The target was the putative HTH-type transcriptional regulator YdcR from Pseudonocardiaceae.

Target sequence (residues unprefixed): MDANTAGMAVYERVAESIREDIRAGVLKPGDKLPGNRDLAEKYDVALGTAQKALRRLQDDGWLTATPAVGVFVNELPAETDRLDVAAELRELRQAVADLTERVQRIEEGTGES

Starting antibody Fv (heavy chain H:, light chain L:, each numbered sequentially): VH: QVQLQESGPGLVKPSETLSLTCTVSGFPVGERSWHWVRQAPGKGLEWLGVIYKDGSTEYNTPFTSRLTISVDTSKNQFSLKLSSVTAADTAVYYCARGNSGAPSHWGQGTLVTVSS VL: EIVLTQSPDFQSVTPKEKVTITCRASQSVGSELHWYQQKPDQSPKLLIKHATTLESGIPSRFSGSGSGTDFTLTINSLEAEDAATYYCQQVFTDPTTFGQGTKLEIK

Modelled complex:
Amino acid sequence: MDANTAGMAVYERVAESIREDIRAGVLKPGDKLPGNRDLAEKYDVALGTAQKALRRLQDDGWLTATPAVGVFVNELPAETDRLDVAAELRELRQAVADLTERVQRIEEGTGES
Amino acid sequence: QVQLQESGPGLVKPSETLSLTCTVSGFPVGERSWHWVRQAPGKGLEWLGVIYKDGSTEYNTPFTSRLTISVDTSKNQFSLKLSSVTAADTAVYYCARGNSGAPSHWGQGTLVTVSS
Amino acid sequence: EIVLTQSPDFQSVTPKEKVTITCRASQSVGSELHWYQQKPDQSPKLLIKHATTLESGIPSRFSGSGSGTDFTLTINSLEAEDAATYYCQQVFTDPTTFGQGTKLEIK
């Protein structure tokens, strides 16, 4: 049991397990998910819990329900898009630090004299 | 054919910890969820909690501070510990295999009496 | 939590008669309701799963019906060995819950 699932509602743990399968490529974009009863059996949870997990994943953009056809895995943003804010902040901070250093050199070289 | 057998002391003193083990035969304990249910004499069934195969647990609200359910895969067993017991905890305790969120295969039950 | 209310709490019945036990859920559980029989000093025994499906080995005099919030267990010709306590159980949401039980006795 890892700390990321501690205190989560059961449907949230099921949803996270499905997200992990999507990230790992076990479930690929365009794949059709099993029906609610099959998911309940697979995850050993109540039917309503499986339904709620799928609803959460649809609401969060991971899945799309096509009426009378099924529930399908969406094309996901690239991994970098989902984590890009932190990486972009680090890059921006580095760029600002570099520019600050360059400006200080220019100011010291011209202003001190 | 899965078989479940509860074991543990039949008599526990008030304020002590009730500890039971369910030995599972014919099925790997790591492959399913497992439930504890109890029944006080002459009363109905009371669900206590479940342990899922990822090791997470869910406990019935009155028991959240006193109940621990755990799994030992090396012995193919799962266990219940209920702390700070009183006479109200006297009951037959059942272990059961989960199936889609509900107990499906039940053990025979073991009576635990809480008495001085 | 989904509360299940059984009716009646107790019934004294004559052999060969039809017996009806009801279970009402506080909110819809679809078809996700099981029925159990429990005889004295025994663990519960599954009779009906998913409201209507008779478990293997259970006599055909038992049947279940209903969906949503209202469910019925029927014993069409009561036998002496059917004297027991009957429980409904919802399996739609975690955590599962049980009805309070219906005790049947033979007159």
């Amino acid at each position: 049991m890892d700390a990321n699932t501690a205190g989560m509602a059961v449907y949230e743990r099921v949803a996270e397990s499905i997200r992990e399968d999507i990230r790992a490529g076990v479930l690929k974009p365009g794949d059709k998910l099993p029906g609610n009863r099959d998911l309940a059996e697979k995850y050993d949870v109540a039917l309503g819990t499986a339904q709620k997990a799928l609803r959460r994943l649809q609401d969060d953009g991971w899945l799309t329900a096509t009426p009378a056809v099924g529930v399908f895995v969406n094309e996901l943003p690239a991994e970098t898009d989902r984590l890009d804010v932190a990486a972009e902040l680090r890059e921006l901070r580095q760029a600002v630090a570099d520019l600050t250093e360059r400006v200080q050199r220019i100011e010291e070289g011209t202003g001190e004299s | 054919q899965v078989q479940l057998q509860e074991s543990g002391p039949g008599l526990v003193k008030p304020s002590e910890t009730l500890s039971l083990t369910c030995t599972v035969s014919g099925f790997p304990v790591g492959e399913r969820s497992w439930h504890w249910v109890r029944q006080a004499p002459g009363k109905g069934l009371e669900w206590l909690g479940v342990i899922y195969k990822d090791g997470s647990t869910e406990y019935n609200t009155p028991f959240t501070s006193r109940l621990t359910i755990s799994v030992d895969t090396s012995k193919n067993q799962f266990s219940l510990k209920l702390s700070s017991v009183t006479a109200a905890d006297t009951a037959v305790y059942y272990c059961a295999r989960g199936n889609s969120g509900a107990p499906s295969h039940w053990g025979q039950g073991t009576l635990v009496t809480v008495s001085s | 939590e989904i509360v299940l209310t059984q009716s009646p709490d107790f019934q004294s019945v004559t052999p060969k008669e039809k017996v009806t036990i009801t279970c009402r859920a506080s909110q819809s559980v679809g078809s996700e309701l099981h029925w159990y029989q429990q005889k004295p000093d025994q663990s519960p025994k599954l009779l009906i799963k998913h409201a209507t499906t008779l478990e293997s080995g259970i006599p055909s005099r038992f049947s279940g019906s209903g969906s949503g919030t209202d469910f019925t267990l029927t014993i069409n010709s009561l036998e002496a060995e059917d004297a027991a306590t009957y429980y409904c159980q919802q399996v739609f949401t975690d955590p599962t819950t049980f009805g309070q039980g219906t005790k049947l006795e033979i007159k």

Every structure and binding outcome here was predicted, with no experiment behind it.

## Mutant 1

The H:Glu58Ile/H:Gly98Lys variant lost predicted affinity. In CDR-H2, position 58 traded packing against Val10 for Ala6, while the new CDR-H3 lysine reached Val45. H:Ser100 lost its backbone hydrogen bond to Asp44 and H:Ser56 its packing against Arg13, which may have outweighed the gains. The starting design remained the baseline.

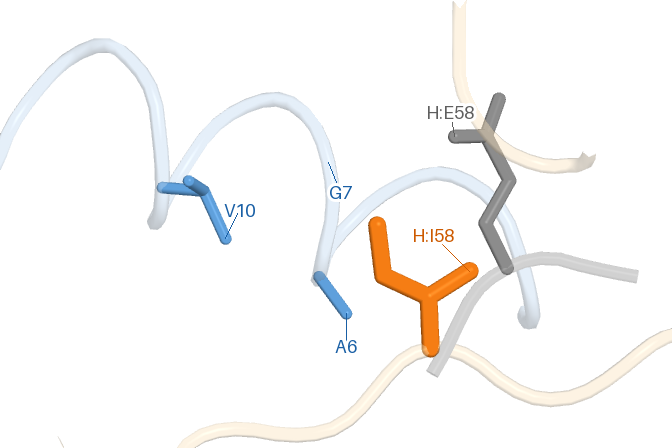
H:Glu58Ile beside Ala6 and Val10, with the old side chain gray, the new one orange and target residues blue. In every panel, a dashed line is a polar contact in that particular model; a bond that most other predictions lack is treated as absent in the text.

## Mutant 2

There was reason to expect stronger binding from H:Lys53Leu/H:Gly55Arg/H:Ser100Ala/L:Gly30Glu. H:Lys53 had only grazed the like-charged Lys42, whereas leucine rested against Tyr43 and Asp44. H:Ala100 gave up a backbone bond to Ala46 but kept the one to Asp44 and packed against Ala40. In CDR-L1, L:Glu30 added a hydrogen bond to Gln51; H:Arg55 found no lasting partner. Closer packing plausibly helped, and all four substitutions entered the baseline.

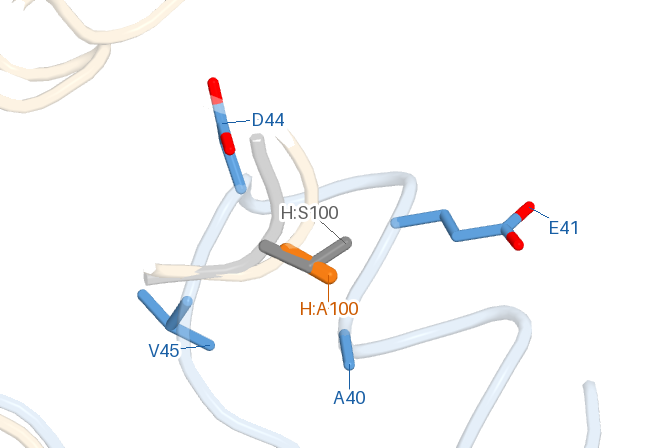
H:Ser100Ala beside Ala40 and Asp44.

## Mutant 3

The predicted affinity of H:Tyr52Gly/H:Ala100Asn/L:Val91Gln/L:Phe92Tyr decreased sharply. Glycine removed the ring that had covered Val10 and Val45, and the antibody docked differently, with both new CDR-L3 residues meeting Val10. Losing that hydrophobic cover may have unseated it.

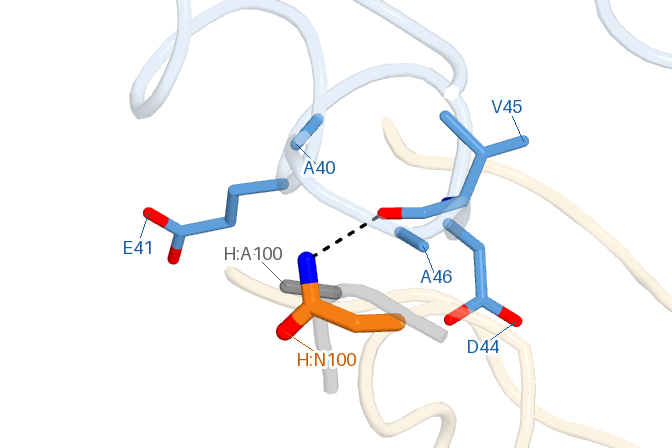
H:Ala100Asn near Asp44, Val45 and Ala46.

## Mutant 4

With H:Leu53Lys/H:Asn99Gly, computed affinity fell relative to the baseline. Restoring lysine forfeited the packing against Tyr43 and Asp44, and position 99 lost its backbone bond to Asp44. H:Tyr52 also slipped off Val45, suggesting a looser hold on this target loop.

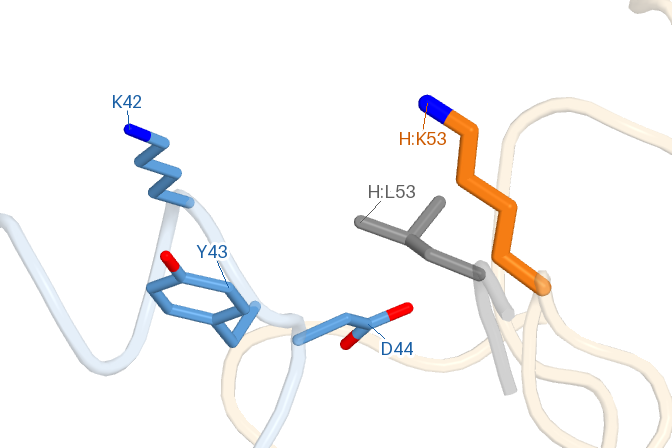
H:Leu53Lys beside Lys42, Tyr43 and Asp44.

## Mutant 5

Modelled binding by H:Ala102Leu/L:Ser31Asp/L:Pro95Gln surpassed the baseline's. Where serine had made no stable contact, L:Asp31 formed a salt bridge with the positively charged Arg37. This seemed the likeliest cause, since neither companion substitution engaged the target. Elsewhere, L:Phe92 gained packing against Leu47 and H:Asn99 lost its bond to Asp44. All three substitutions were carried forward.

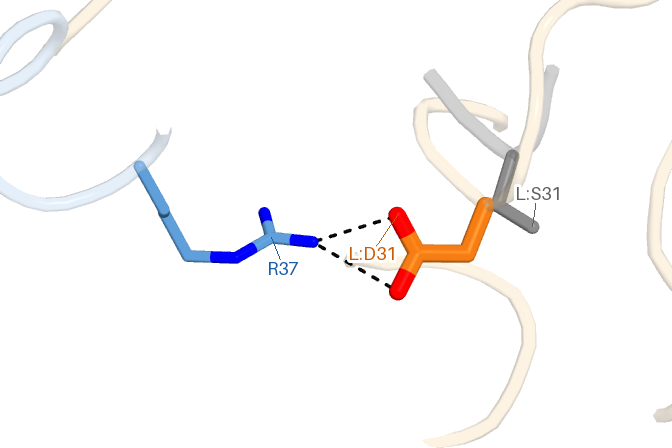
L:Ser31Asp beside Arg37.

## Mutant 6

The H:Ala100Glu/L:Asp31Ala/L:Val91Asn variant lost a great deal of predicted affinity. The new Arg37 salt bridge disappeared, and H:Glu100 brought negative charge close to Glu41, so electrostatics probably suffered at both sites. Position L:91 stayed marginal to the interface.

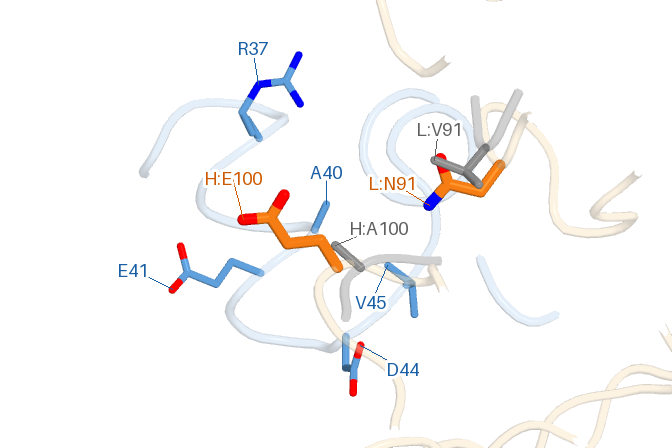
H:Ala100Glu/L:Val91Asn with Arg37, Glu41 and Asp44.

## Mutant 7

H:Ser33Thr/H:Tyr52Asn/H:Ser56Thr/H:Gly101Ala was expected to make binding much weaker. Both threonines preserved their serines' contacts, and H:Ala101 added some. But H:Asn52 could not replace the ring's packing against Val10 and Val45, a likely cost, and L:His50 lost its hydrogen bond to Arg37.

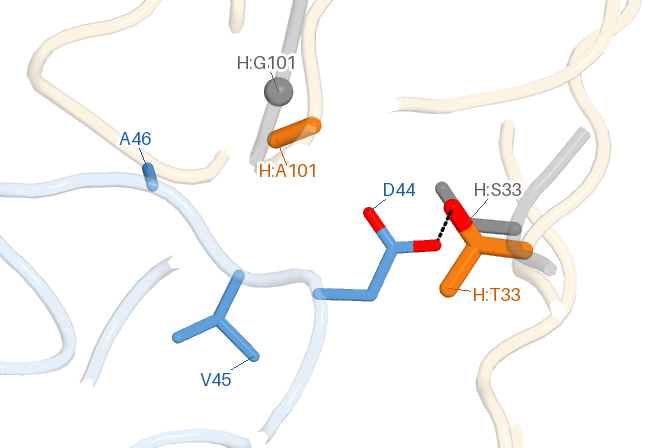
H:Gly101Ala/H:Ser33Thr with Asp44, Val45 and Ala46.

## Mutant 8

The computed affinity of H:Ser33Asp/H:Tyr52Asp/H:Leu53Ile/H:Asp54Thr dropped steeply. No reliable complex emerged, leaving only the old contacts as clues. H:Ser33 in CDR-H1 had hydrogen-bonded to Asp44, which another aspartate would probably repel. The ring at H:52 was also gone, as was the charge with which H:Asp54 had paired with Arg13.

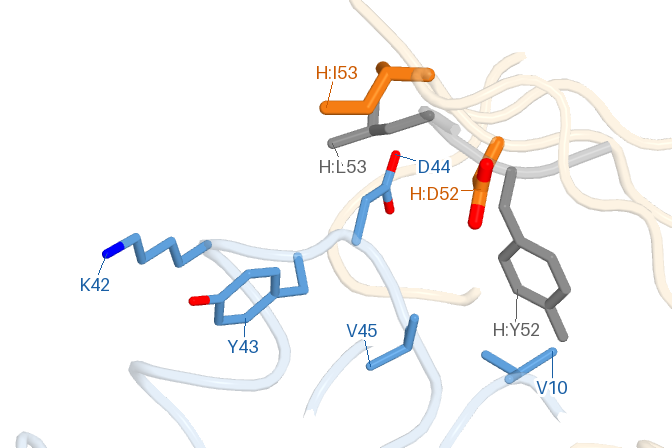
H:Leu53Ile/H:Tyr52Asp laid onto the baseline pose near Val10, Tyr43 and Val45.

## Mutant 9

With H:Tyr52Phe/H:Ala100Ser/L:Phe92Glu, predicted affinity decreased from the baseline. H:Phe52 still covered both valines, and H:Ser100 added hydrogen bonds to the target backbone. L:Glu92 kept the backbone bond to Gly48 but lost the ring's packing across Leu47, Gly48 and Gln51, while L:Glu30 released Gln51. That pointed toward the light chain as the cause.

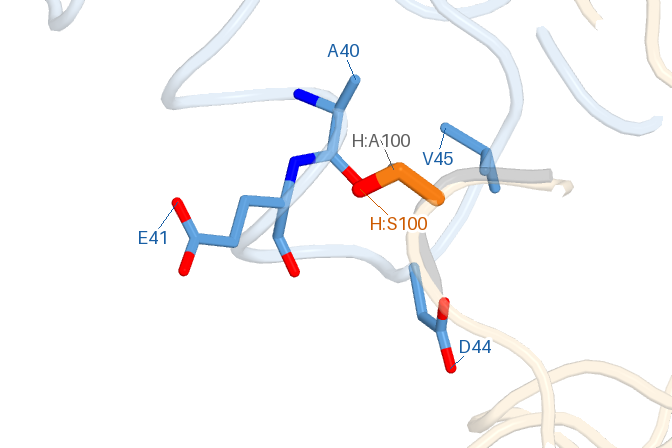
H:Ala100Ser beside Ala40, Glu41 and Asp44.

## Mutant 10

Modelled binding by H:Asp54Asn/H:Asn99Gly/H:Ala100Leu/L:His50Glu trailed far behind the baseline's. The docking was too uncertain to show new contacts. Asparagine removed the charge facing Arg13, leucine may have crowded Ala40 and Glu41, and CDR-L2 gave up the histidine that had held Arg37.

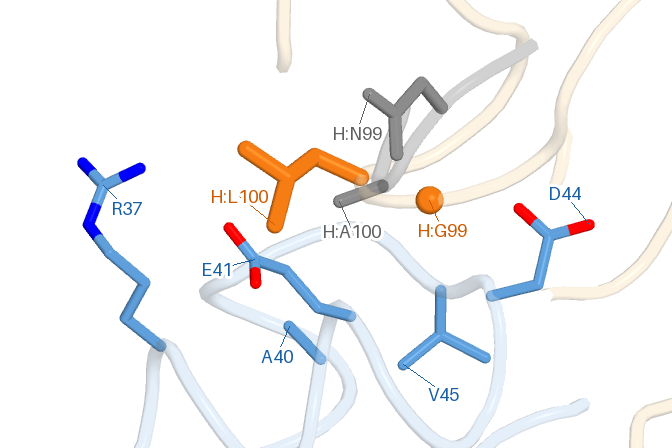
H:Ala100Leu/H:Asn99Gly with Ala40, Glu41 and Asp44.

## Mutant 11

The H:Leu53His/H:Gly98Lys variant lost computed affinity. Histidine exchanged leucine's packing for a hydrogen bond to the Tyr43 backbone, and H:Ser56 stopped packing against Arg13. H:Lys98 leaned on Asp44 and H:Arg32 gained a salt bridge with Glu41, but these apparently did not compensate.

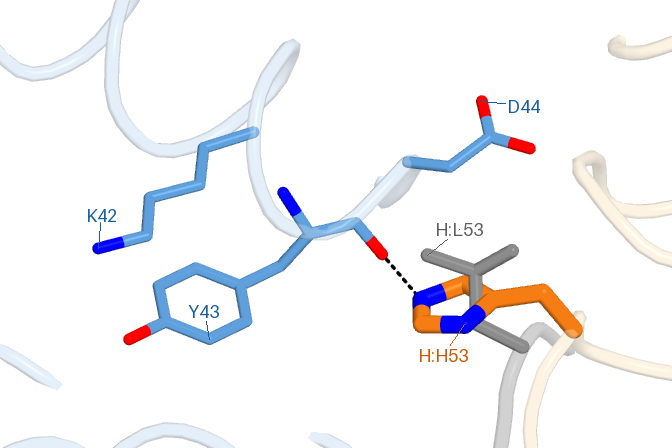
H:Leu53His beside Tyr43 and Asp44.

## Mutant 12

There was reason to expect that H:Tyr52Phe/H:Pro103Leu strengthened binding. Phenylalanine covered Val10 and Val45 as tyrosine had, H:Leu103 made no lasting contact, and L:Asp94 gained a hydrogen bond to the Ala46 backbone. Shedding a hydroxyl may suit that nonpolar patch, but the contacts did not clearly explain the gain. Both substitutions joined the baseline.

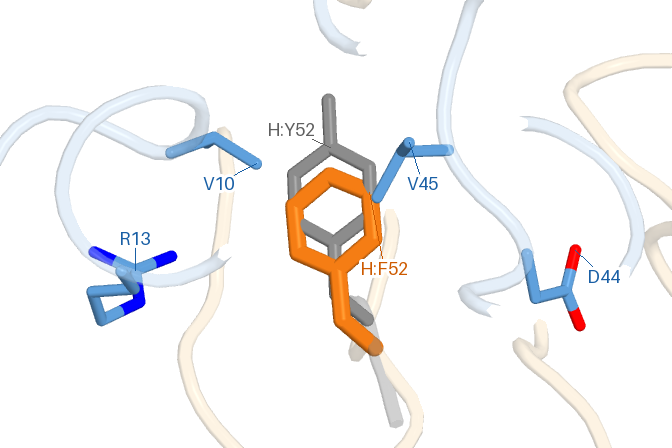
H:Tyr52Phe beside Val10 and Val45.

## Mutant 13

The predicted affinity of H:Glu58Met/H:Ala100His/L:Val91Glu decreased greatly. Contacts offered little explanation: H:58 and L:91 still only brushed the target, and H:His100 kept alanine's contacts while adding Glu41. Histidine's bulk or an unpaired charge near Ala46 and Leu47 might have been responsible.

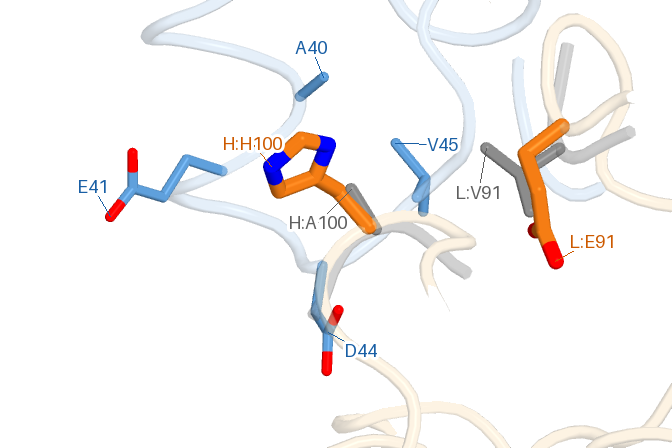
H:Ala100His/L:Val91Glu with Ala40, Glu41 and Asp44.

## Mutant 14

With H:Phe52Leu/H:Gly98Leu/H:Asn99Phe, modelled affinity fell far below the baseline. H:Leu52 reached Val10 but missed Val45, suggesting that hydrophobicity alone could not replace a ring. The enlarged CDR-H3 residues still scarcely met Asp44, and neighbouring H:Ala100 lost its backbone bond to it.

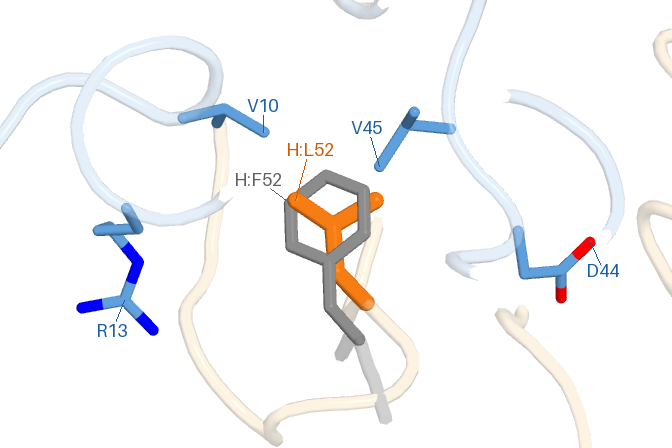
H:Phe52Leu near Val10 and Val45.

## Mutant 15

Predicted binding by H:Ser33Pro/L:Glu30Tyr/L:Asp94Phe lagged far behind the baseline's. No trustworthy pose was found. Each replaced residue had made hydrogen bonds: H:Ser33 to Asp44, L:Glu30 to Gln51, and L:Asp94 to Ala46 and Thr49. Proline lacks both a hydroxyl and a backbone NH, and phenylalanine is nonpolar, so much of that network probably failed.

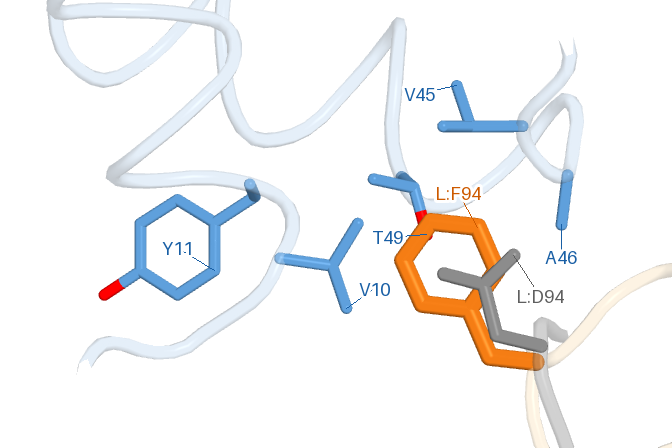
L:Asp94Phe laid onto the baseline pose near Ala46 and Thr49.

## Mutant 16

H:Glu58Val/H:Gly98Asn/H:Ala100Trp was expected to weaken binding greatly. The antibody could not be placed with confidence. H:58 and H:98 had been peripheral, so the main suspect was tryptophan, perhaps too large for alanine's place against Ala40.

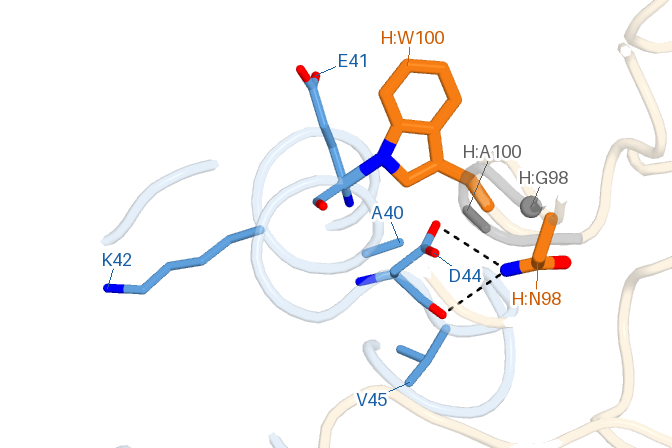
H:Ala100Trp/H:Gly98Asn with Ala40, Glu41 and Asp44.

## Mutant 17

The computed affinity of H:Leu53Tyr/H:Asp54Tyr/H:Ser56Asp/L:Thr93Trp decreased. H:Tyr53 retained leucine's packing, the Arg13 salt bridge moved from H:54 to H:Asp56, and L:Trp93 reached Gly48. Position H:54 lost its contact with Met1, but otherwise the interface gave little reason for the decline.

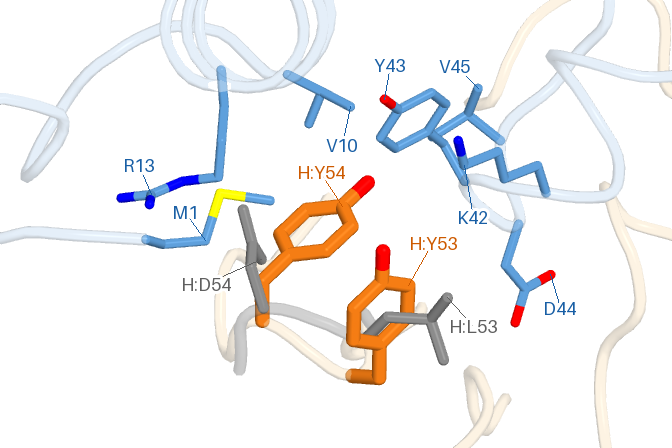
H:Asp54Tyr/H:Leu53Tyr with Met1, Arg13, Tyr43 and Asp44.

## What the predictions favored

The best design was mutant 12, which also carried the substitutions of mutants 2 and 5. Its interface was confidently modelled, and its predicted binding far exceeded that of the starting antibody.

Final sequence: VH: QVQLQESGPGLVKPSETLSLTCTVSGFPVGERSWHWVRQAPGKGLEWLGVIFLDRSTEYNTPFTSRLTISVDTSKNQFSLKLSSVTAADTAVYYCARGNAGLLSHWGQGTLVTVSS VL: EIVLTQSPDFQSVTPKEKVTITCRASQSVEDELHWYQQKPDQSPKLLIKHATTLESGIPSRFSGSGSGTDFTLTINSLEAEDAATYYCQQVFTDQTTFGQGTKLEIK

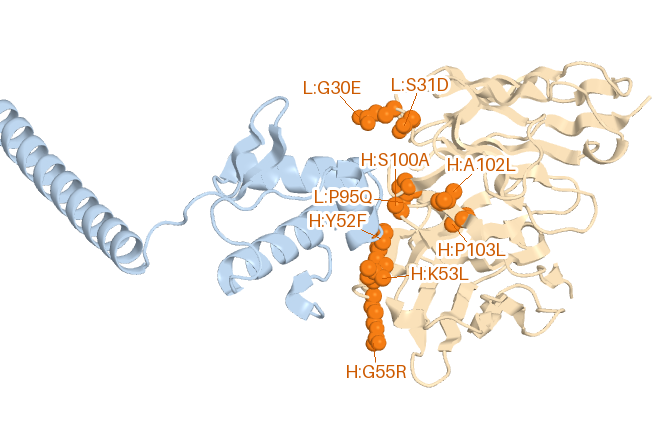
The final complex, with the target pale blue, the binder pale orange and side chains that differ from the start as orange spheres.

Because substitutions always came in groups, single-position preferences remained inferences. On the heavy chain, the predictions favored holding Asp44 through H:Ser33 and the backbone of a small H:Ala100. They also favored an aromatic ring at H:52 over Val10 and Val45, leucine at H:53 against Tyr43 and Asp44, and H:Asp54 with H:Ser56 facing Arg13.

On the light chain, they favored surrounding Arg37 with acidic L:Asp31 and L:Glu32 alongside L:His50. L:Phe92 supplied a ring across Leu47, Gly48 and Gln51, while L:Glu30 hydrogen-bonded to Gln51 and L:Asp94 to Ala46 and Thr49.

The predictions argued against removing either ring, placing anything bulky or acidic at H:100, enlarging H:Gly98, making L:Val91 polar, or stripping Arg13 and Arg37 of their acidic partners.